# A nanobody against an actinomycete HEAT repeat protein

The site on this HEAT repeat protein from Actinomycetes poses a mixed chemical problem. Its helices present aromatic rings among acidic and basic side chains, so a binder has to cover greasy surface without stranding the charges beside it. The binder here is a nanobody. All structures and binding outcomes below are computed predictions, not measurements.

Target sequence: MALTLENAIIQLSDRASAKRRSAAKRLRKLADETAGPALLHSLQGEIGDRRTWETQYEMIMALGACGYRPAVGFLAELAKQPTDDTALHLALGDSIVRLRSPQEGFAAPLEWCLDRGDPSLVDGALRAVAALRAVLDAGTVDRVLDFLDPLDPYDGLRFWAAVAATEWPGERVHTFLESCVAGPRADVADAAATSLESRYQS

Starting nanobody: EVKLVESGGGLVQPGGSLRLSCAASGSLSFLFDVGWYRQTPGKQRDLVADINYFGSTHYGDSVKGRFTISRDNTKNTVYLQMNSLKPEDTAVYYCYGESFDVTDYWGQGTQVTVSS

A model of the two together, with the target as the first chain:
């Protein structure tokens, strides 16, 4: 049987990292803001052990999913730290966008991530934009595409933009998607082809 | 939606090898965790191996050292290389994936039989 909200919150303090990870994943699925204080507290204790990055990932994602906005300051400080840990920065970008966008719209948190210049952070932010089907204004779209244009097309960082672009206006977006279809990665090309099809039929 | 289709099962002698493949009809890039479970009649599905989006792997104790999981997002395929097969490895093997939004996807299963 799946953990209840109360039992998942209790399990966040289990001695075993795998159990803390399962609890965070359950709380992510429940998406109940009342778990926010426990998730933030647990993450603050978890972040000191690099061996538990999978647990940290789930705690960060759960904070974003449950909408606990008071966590934004802590997540932003983590995102500013230089790191080789691309998985955590992916989760940070994703959750920061989810936490900030209800009150600020998508441009502010996405542009904040772009200003950091960290491709993993931006990739996570774009994943949230895609998942939430965000419609971006042309200026913000231009910033995203300016960021992506010089990147290595083999690195996969265009994938979430290709997915999200279904909702984005403009001829530059159409050109971007066509270039992705012609590009070297099948996953990006398939996502872009799907978005082009959806845009044509709308 | 992601649809998972297994291939590569069959009959093999003890000590032999098989390679299972799982093709995703959508993109593997939508999936955070992908992997393999197996089930023998009357038992629950047991984890064989999984691999996350970043390449981190986990194996069941009974297969550790004998099986290797790999993932190629560019080809939308997950592989399970099974070496040193034993009769107790006989089971239906299911490809499994979990999206970033924690939605589960299961393949139809492929039979692996290890018998002399």
């Amino acid at each position: 049987m799946a953990l209840t909200l109360e039992n998942a919150i209790i399990q966040l303090s289990d001695r075993a990292s795998a159990k803390r990870r399962s609890a965070a994943k359950r709380l992510r699925k429940l998406a109940d803001e009342t778990a926010g204080p426990a998730l933030l507290h647990s993450l603050q204790g978890e972040i000191g052990d690099r061996r538990t990055w999978e647990t940290q990932y789930e705690m960060i994602m759960a904070l974003g999913a449950c909408g606990y906005r008071p966590a934004v300051g802590f997540l932003a400080e983590l995102a500013k730290q230089p790191t080789d840990d691309t998985a955590l920065h992916l989760a940070l970008g994703d959750s920061i966008v989810r936490l900030r966008s209800p009150q600020e719209g998508f441009a502010a948190p996405l542009e904040w991530c772009l200003d950091r210049g960290d491709p993993s952070l931006v990739d996570g932010a774009l994943r949230a934009v895609a998942a939430l089907r965000a419609v971006l204004d042309a200026g913000t779209v231009d910033r995203v595409l300016d960021f992506l244009d010089p990147l290595d097309p083999y690195d996969g960082l265009r994938f979430w933009a290709a997915v999200a672009a279904t909702e984005w206006p403009g001829e530059r977006v159409h050109t971007f998607l066509e270039s992705c279809v012609a590009g070297p990665r099948a996953d990006v090309a398939d996502a872009a082809a799907t978005s082009l099809e959806s845009r044509y039929q709308s | 939606e992601v649809k998972l289709v297994e291939s590569g099962g069959g009959l093999v002698q003890p000590g032999g090898s098989l390679r299972l493949s799982c093709a995703a009809s959508g993109s593997l890039s939508f999936l955070f965790d992908v992997g393999w479970y197996r089930q023998t009649p009357g038992k629950q599905r047991d984890l064989v191996a999984d691999i996350n989006y970043f390449g981190s792997t986990h194996y069941g104790d009974s297969v550790k050292g004998r099986f290797t999981i790999s993932r190629d997002n560019t080809k939308n395929t997950v592989y399970l290389q099974m070496n040193s097969l034993k009769p107790e490895d006989t089971a239906v093997y299911y490809c499994y994936g979990e999206s970033f939004d924690v939605t589960d996807y299961w393949g139809q299963g492929t039979q692996v039989t290890v018998s002399s």

Numbering is sequential along each chain and follows no antibody scheme. Each round makes swaps in the nanobody and compares the result with the template, the best design so far.

## CDR2 and the acidic edge

Round 1 is N52D, replacing an amide that hydrogen-bonds to target E54. The variant is predicted to bind less avidly than the template. It has no reliable pose, but a carboxylate facing E54 would plausibly turn attraction into repulsion.

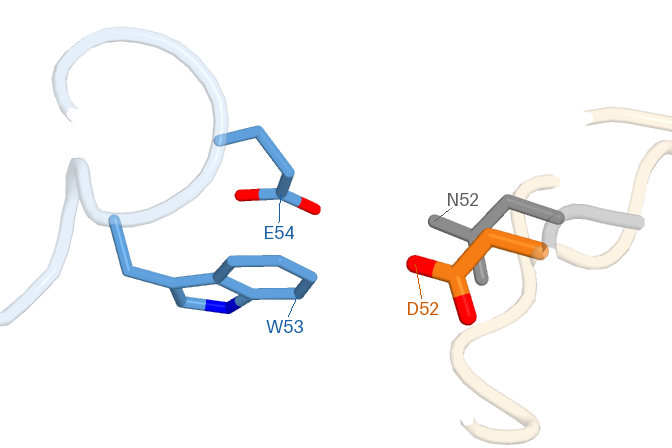
N52D near target W53 and E54, with the old side chain gray, the new one orange and target residues blue. Only one of the repeated predictions is pictured each time, with dashes for its possible hydrogen bonds; some don't hold up in repeat predictions, and the text doesn't count them.

Round 2 combines F54L and S56R. The phenylalanine lies against target W53, Y57, A87 and L90, and the serine hydrogen-bonds to target E54. Together the swaps are predicted to impair binding severely. The model cannot place the binder convincingly, and either lost aromatic packing or crowding by arginine could be responsible.

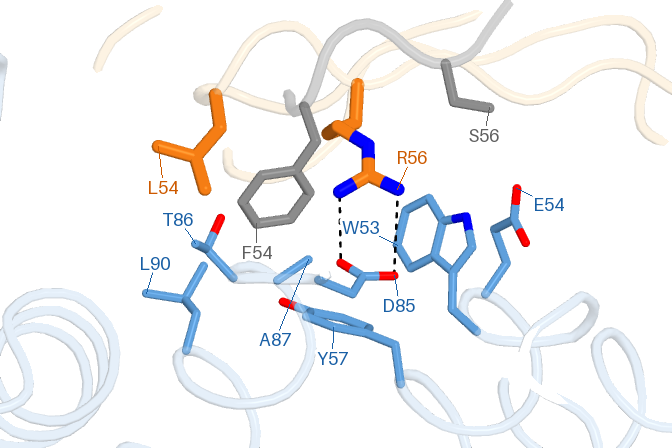
F54L and S56R with target W53, E54, Y57, A87 and L90.

Round 3 tries N52Y, again replacing the partner of target E54. This variant is expected to bind less tightly, and its pose is uncertain. Since aspartate also fares poorly, I suspect the position prefers something both small and neutral.

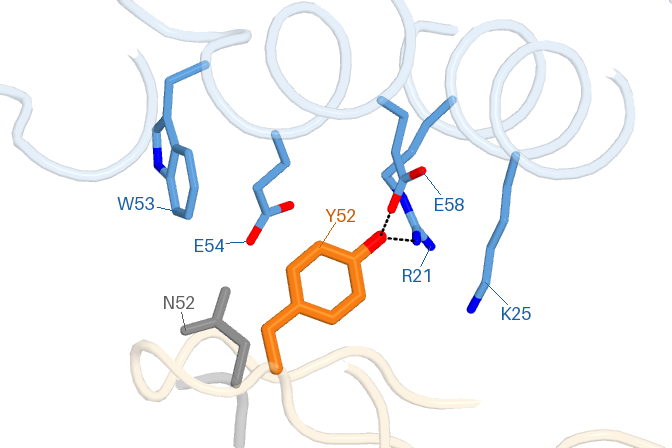
N52Y with target K25, W53, E54 and E58.

## CDR1 and the aromatic surfaces

Round 4 pairs S29V with F100E in CDR3. S29 touches target F159 and hydrogen-bonds to D187, while F100 rests on target R127 and W160 and bonds to R28 through its backbone. In the prediction, the pair seems to hurt binding badly. No dependable pose emerges; losing a hydroxyl or a ring could each matter.

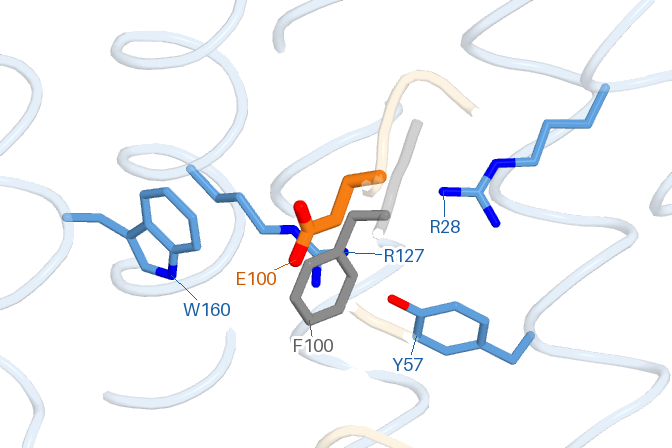
F100E with target R28, Y57, R127 and W160.

Round 5 changes that serine alone, S29R, beside target F159 and D187. The variant is predicted to bind about as well as the template, which stays unchanged. Arginine keeps the packing, forms a salt bridge with target D187 and bonds to the G156 backbone. Its proximity to target R185, and binder F30 slipping off F159, may cancel those gains.

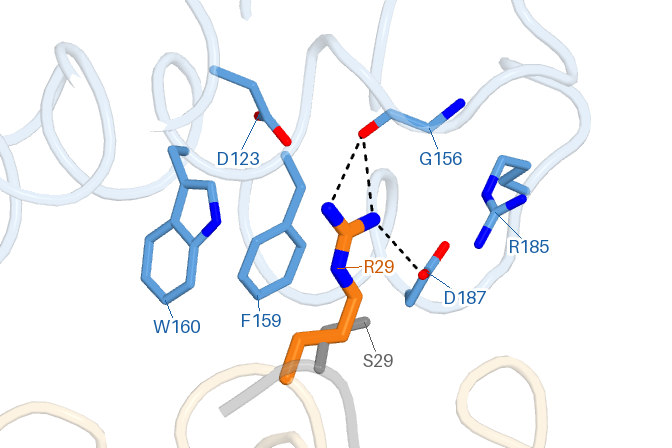
S29R with target G156, F159, R185 and D187.

Round 6 combines F30Q and F54L, replacing the ring on target F159, W160 and V163 and the ring on W53, Y57, A87 and L90. The swaps are predicted to weaken binding greatly, leaving no trustworthy pose. Stripping both hydrophobic patches at once probably costs too much.

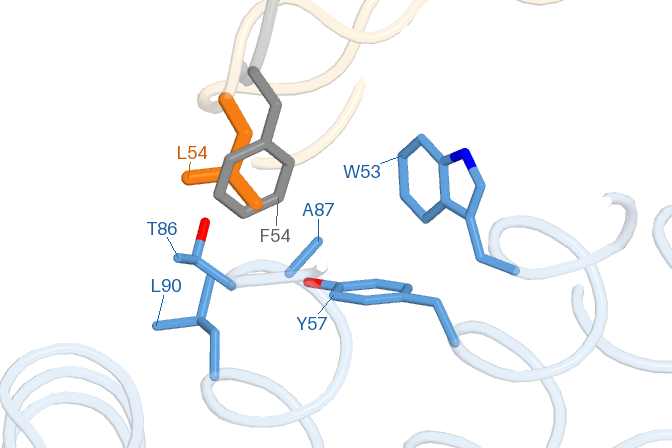
F54L with target W53, Y57, A87 and L90.

## The charged patch around target K25 and R28

Round 7 is F32E, at a ring that packs against target Y57. This variant is expected to bind far more tightly, and it becomes the template. Glutamate still lies against Y57, now hydrogen-bonds to it, and forms salt bridges with target K25 and R28. Satisfying those basic residues apparently outweighs having target E58 nearby.

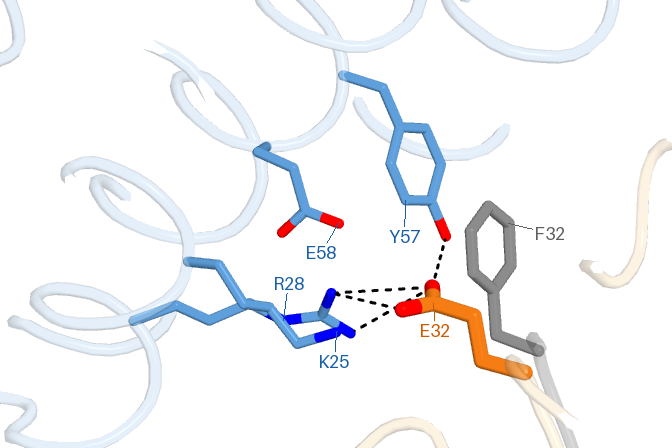
F32E with target K25, R28, Y57 and E58.

Round 8 makes D33E and D104L. D33 pairs with target K25, and D104 only grazes target K29. The modelled effect is weaker binding. E33 keeps its salt bridge and L104 has no stable contact, but binder E32 loses K25 and binder D101 loses its bridge to target R98. Either swap may disturb this charge network.

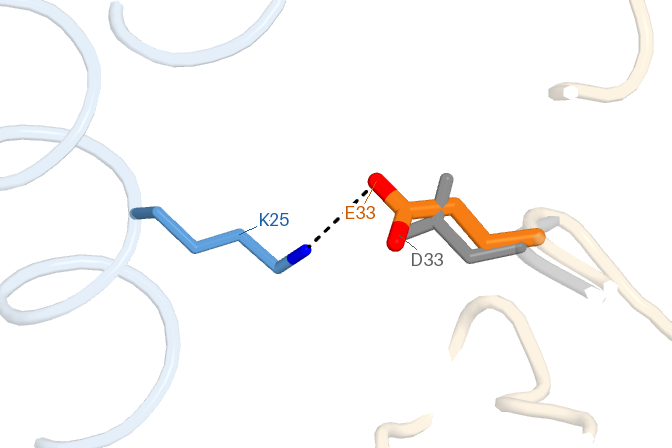
D33E with target K25.

## The loops along target R127 and W160

Round 9 is Y53L, at a binder tyrosine with no consistent target contact. The variant is predicted to bind about as well as the template and is not kept. Leucine brushes target L90 and R127, binder F100 gains target A131, and binder E32 trades K25 for R127. The position looks peripheral.

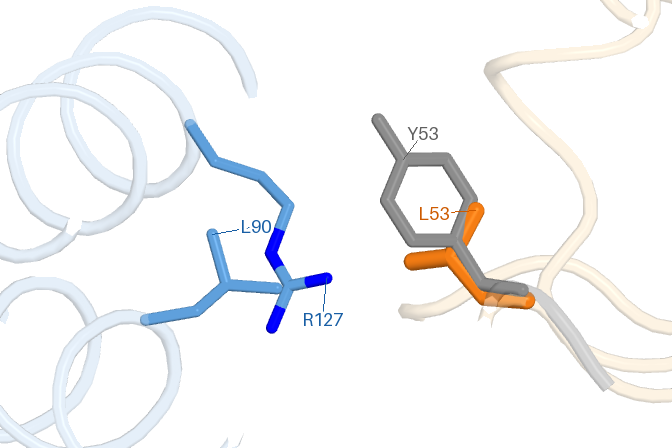
Y53L with target L90 and R127.

Round 10 is F30R, replacing the ring on target F159, W160 and V163. The swap has no appreciable predicted effect on binding, so phenylalanine stays. Arginine loses W160 but holds F159 and V163, perhaps because its long stem and flat guanidinium can stand in for a ring.

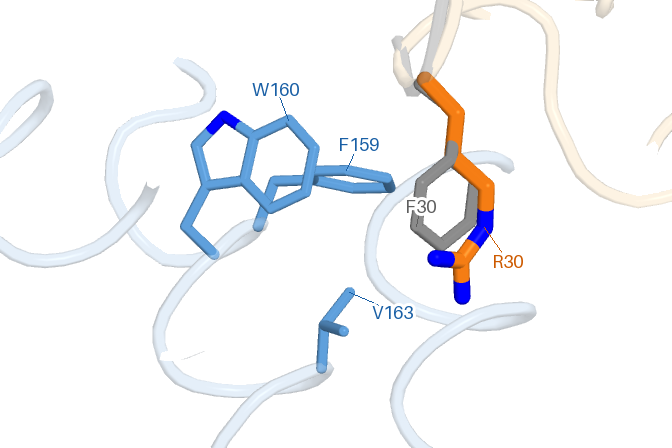
F30R with target F159, W160 and V163.

Round 11 brings F100W and D101E. F100 packs on target R127 and W160 with its backbone bonded to R28, and D101 pairs with target R98. The variant is expected to bind more tightly, and both swaps join F32E in the template. The new residues keep the same partners, while binder S29 gains packing on target D187 and binder N52 loses its bond to E54. A broader ring or a longer acid may fit better, but I cannot separate the two.

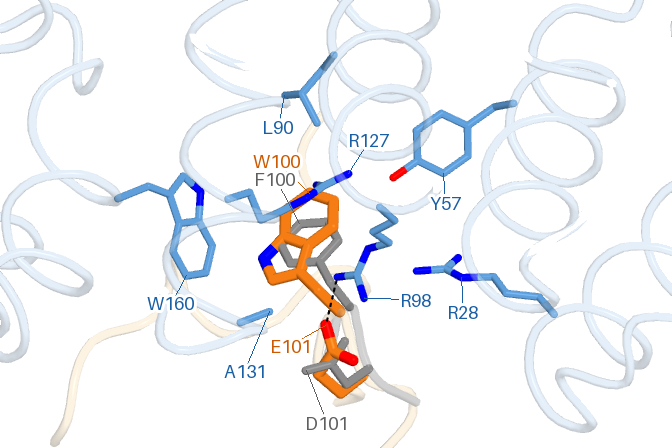
F100W and D101E with target R28, R98, R127 and W160.

Round 12 combines E32A and F54L. E32 engages target R28 and Y57, and F54 covers target W53, Y57, A87 and L90. Predicted binding falls sharply, with no credible pose. Alanine gives up the polar contacts introduced in round 7, although F54L could also contribute.

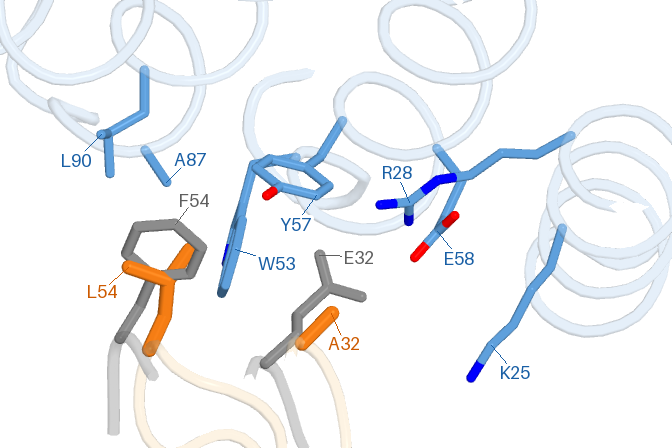
E32A and F54L with target K25, R28, W53, Y57 and L90.

## The surface from target F159 to D187, and the neighboring loops

Round 13 is F30W, again at the ring on target F159, W160 and V163. The variant is predicted to bind less avidly. Tryptophan retains only W160, and binder S27 and S29 lose contacts with target D187. The wider ring may displace CDR1.

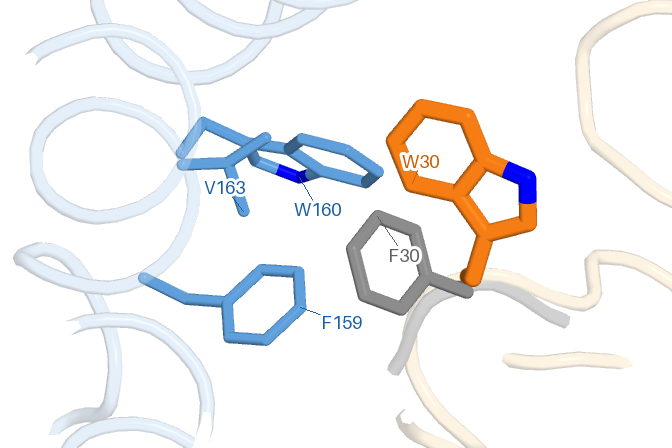
F30W with target F159, W160 and V163.

Round 14 makes S27D and S29V. Both serines pack on target F159 and D187; S27 hydrogen-bonds to the D187 backbone, and S29 also bonds to that residue. The swaps are predicted to impair binding. D27 makes no lasting contact, V29 only skims F159, and framework T74 and N76 lose contacts with target A186 and D187. Some contacts form elsewhere, but an acid and a hydrophobe are probably poor partners for D187.

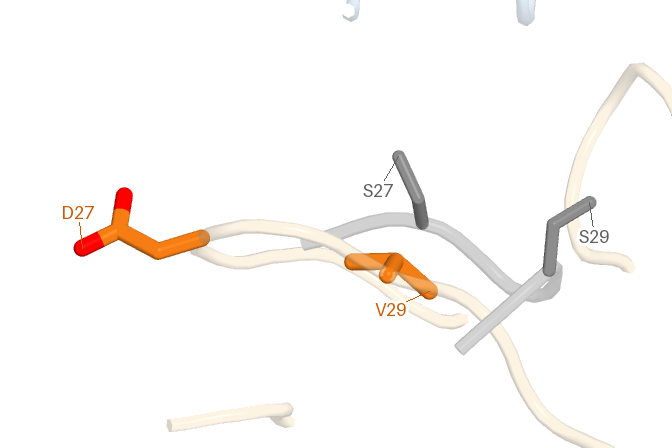
S27D and S29V, with the old binder laid onto the new pose and no target residue close enough to draw.

Round 15 pairs F30V with F54W, changing the rings on the target's F159 and W53 patches. This variant is expected to bind much less tightly. V30 no longer reaches target V163, W54 loses target L90, and the CDR1 serines lose some hold on D187. Shape seems to matter beyond hydrophobicity, though neither swap is isolated.

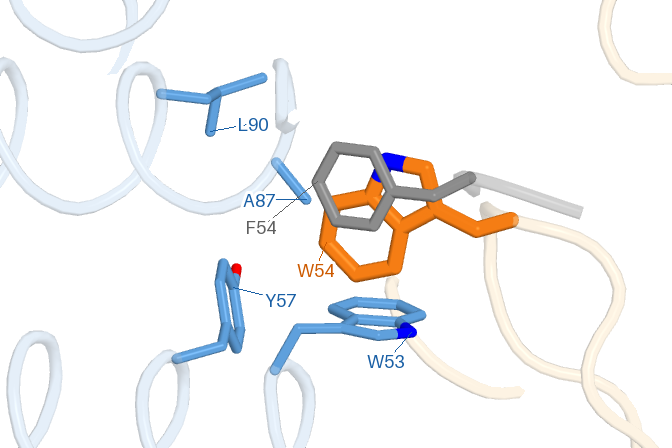
F54W with target W53, Y57, A87 and L90.

Round 16 tries F30K against target F159, W160 and V163. In the model, it seems to hurt binding severely. Lysine keeps only F159, and the serines again lose contacts with target D187, despite a new bridge from binder E98 to target K29. Since arginine is tolerated, charge alone cannot explain this; lysine may lack the flat surface needed.

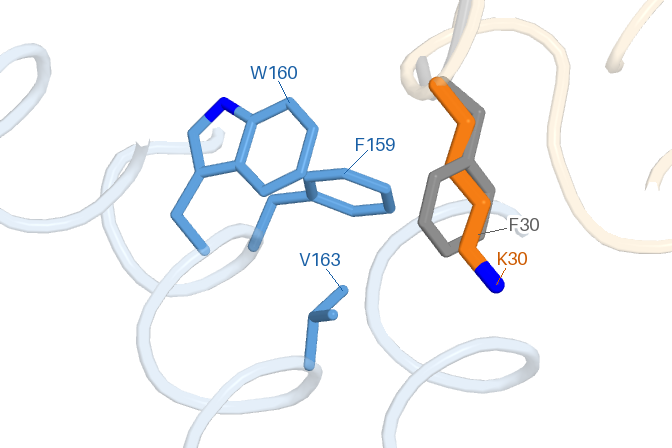
F30K with target F159, W160 and V163.

Round 17 combines S56V and W100H. S56 touches target W53 and bonds to E54, while W100 packs on target R127 and W160. The variant is predicted to bind about as well as the template and is not adopted. Valine packs on W53 and E54. Histidine keeps the packing and the backbone bond to R28, and adds a hydrogen bond to R127. Such gains may offset the serine hydrogen bonds lost at target E54 and D187.

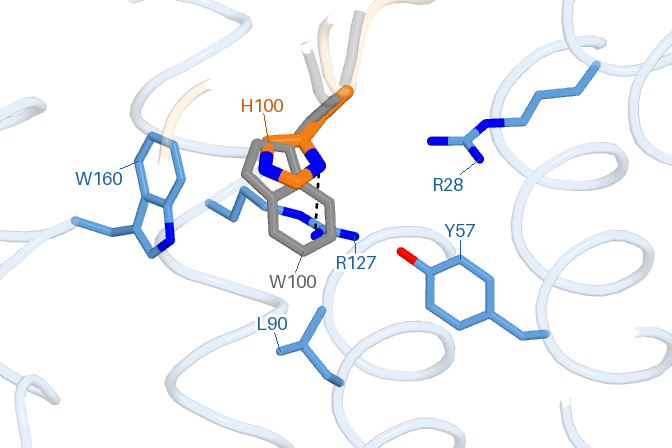
W100H with target R28, R127 and W160.

Round 18 makes F30Y and F54Y, adding hydroxyls to the rings on the target's F159 and W53 patches. Together they are predicted to impair binding greatly. Y30 loses target W160, Y54 loses target L90, and the CDR1 serines again give up D187 contacts. One or both patches may have no room for a polar tip.

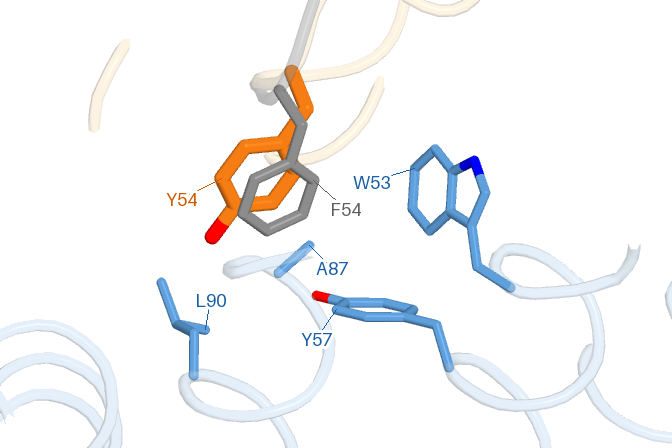
F54Y with target W53, Y57, A87 and L90.

## What this target wants

The best design is the round 11 template, carrying F32E, F100W and D101E. It has a confidently modelled interface and is predicted to bind far better than the start.

Final nanobody: EVKLVESGGGLVQPGGSLRLSCAASGSLSFLEDVGWYRQTPGKQRDLVADINYFGSTHYGDSVKGRFTISRDNTKNTVYLQMNSLKPEDTAVYYCYGESWEVTDYWGQGTQVTVSS

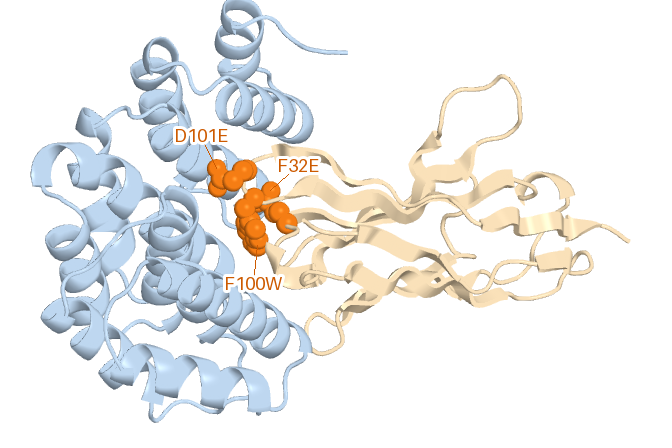
The final complex, target pale blue and binder pale orange, with side chains that differ from the start as orange spheres.

The predictions favor acids facing the target's basic residues. Glutamate at binder position 32, against target R28 and Y57, is the clearest gain. Binder D33 and E98 pair with target K25, and binder E101 with target R98.

They also favor phenylalanine at binder positions 30 and 54, covering the target's F159 and W53 patches. Position 30 tolerates arginine but suffers with lysine or tryptophan. Every variant altering position 54 fares much worse, though always with a second swap present. Position 100 suits a ring against target R127 and W160: tryptophan appears in the best design, and histidine seems tolerated alongside S56V.

Finally, the predictions favor keeping binder S27 and S29 on target D187, although arginine can serve at 29, and a small neutral residue at binder position 52 near target E54. They argue against aspartate or tyrosine at 52, and against changes that pull CDR1 away from D187, a feature of several designs predicted to bind more weakly.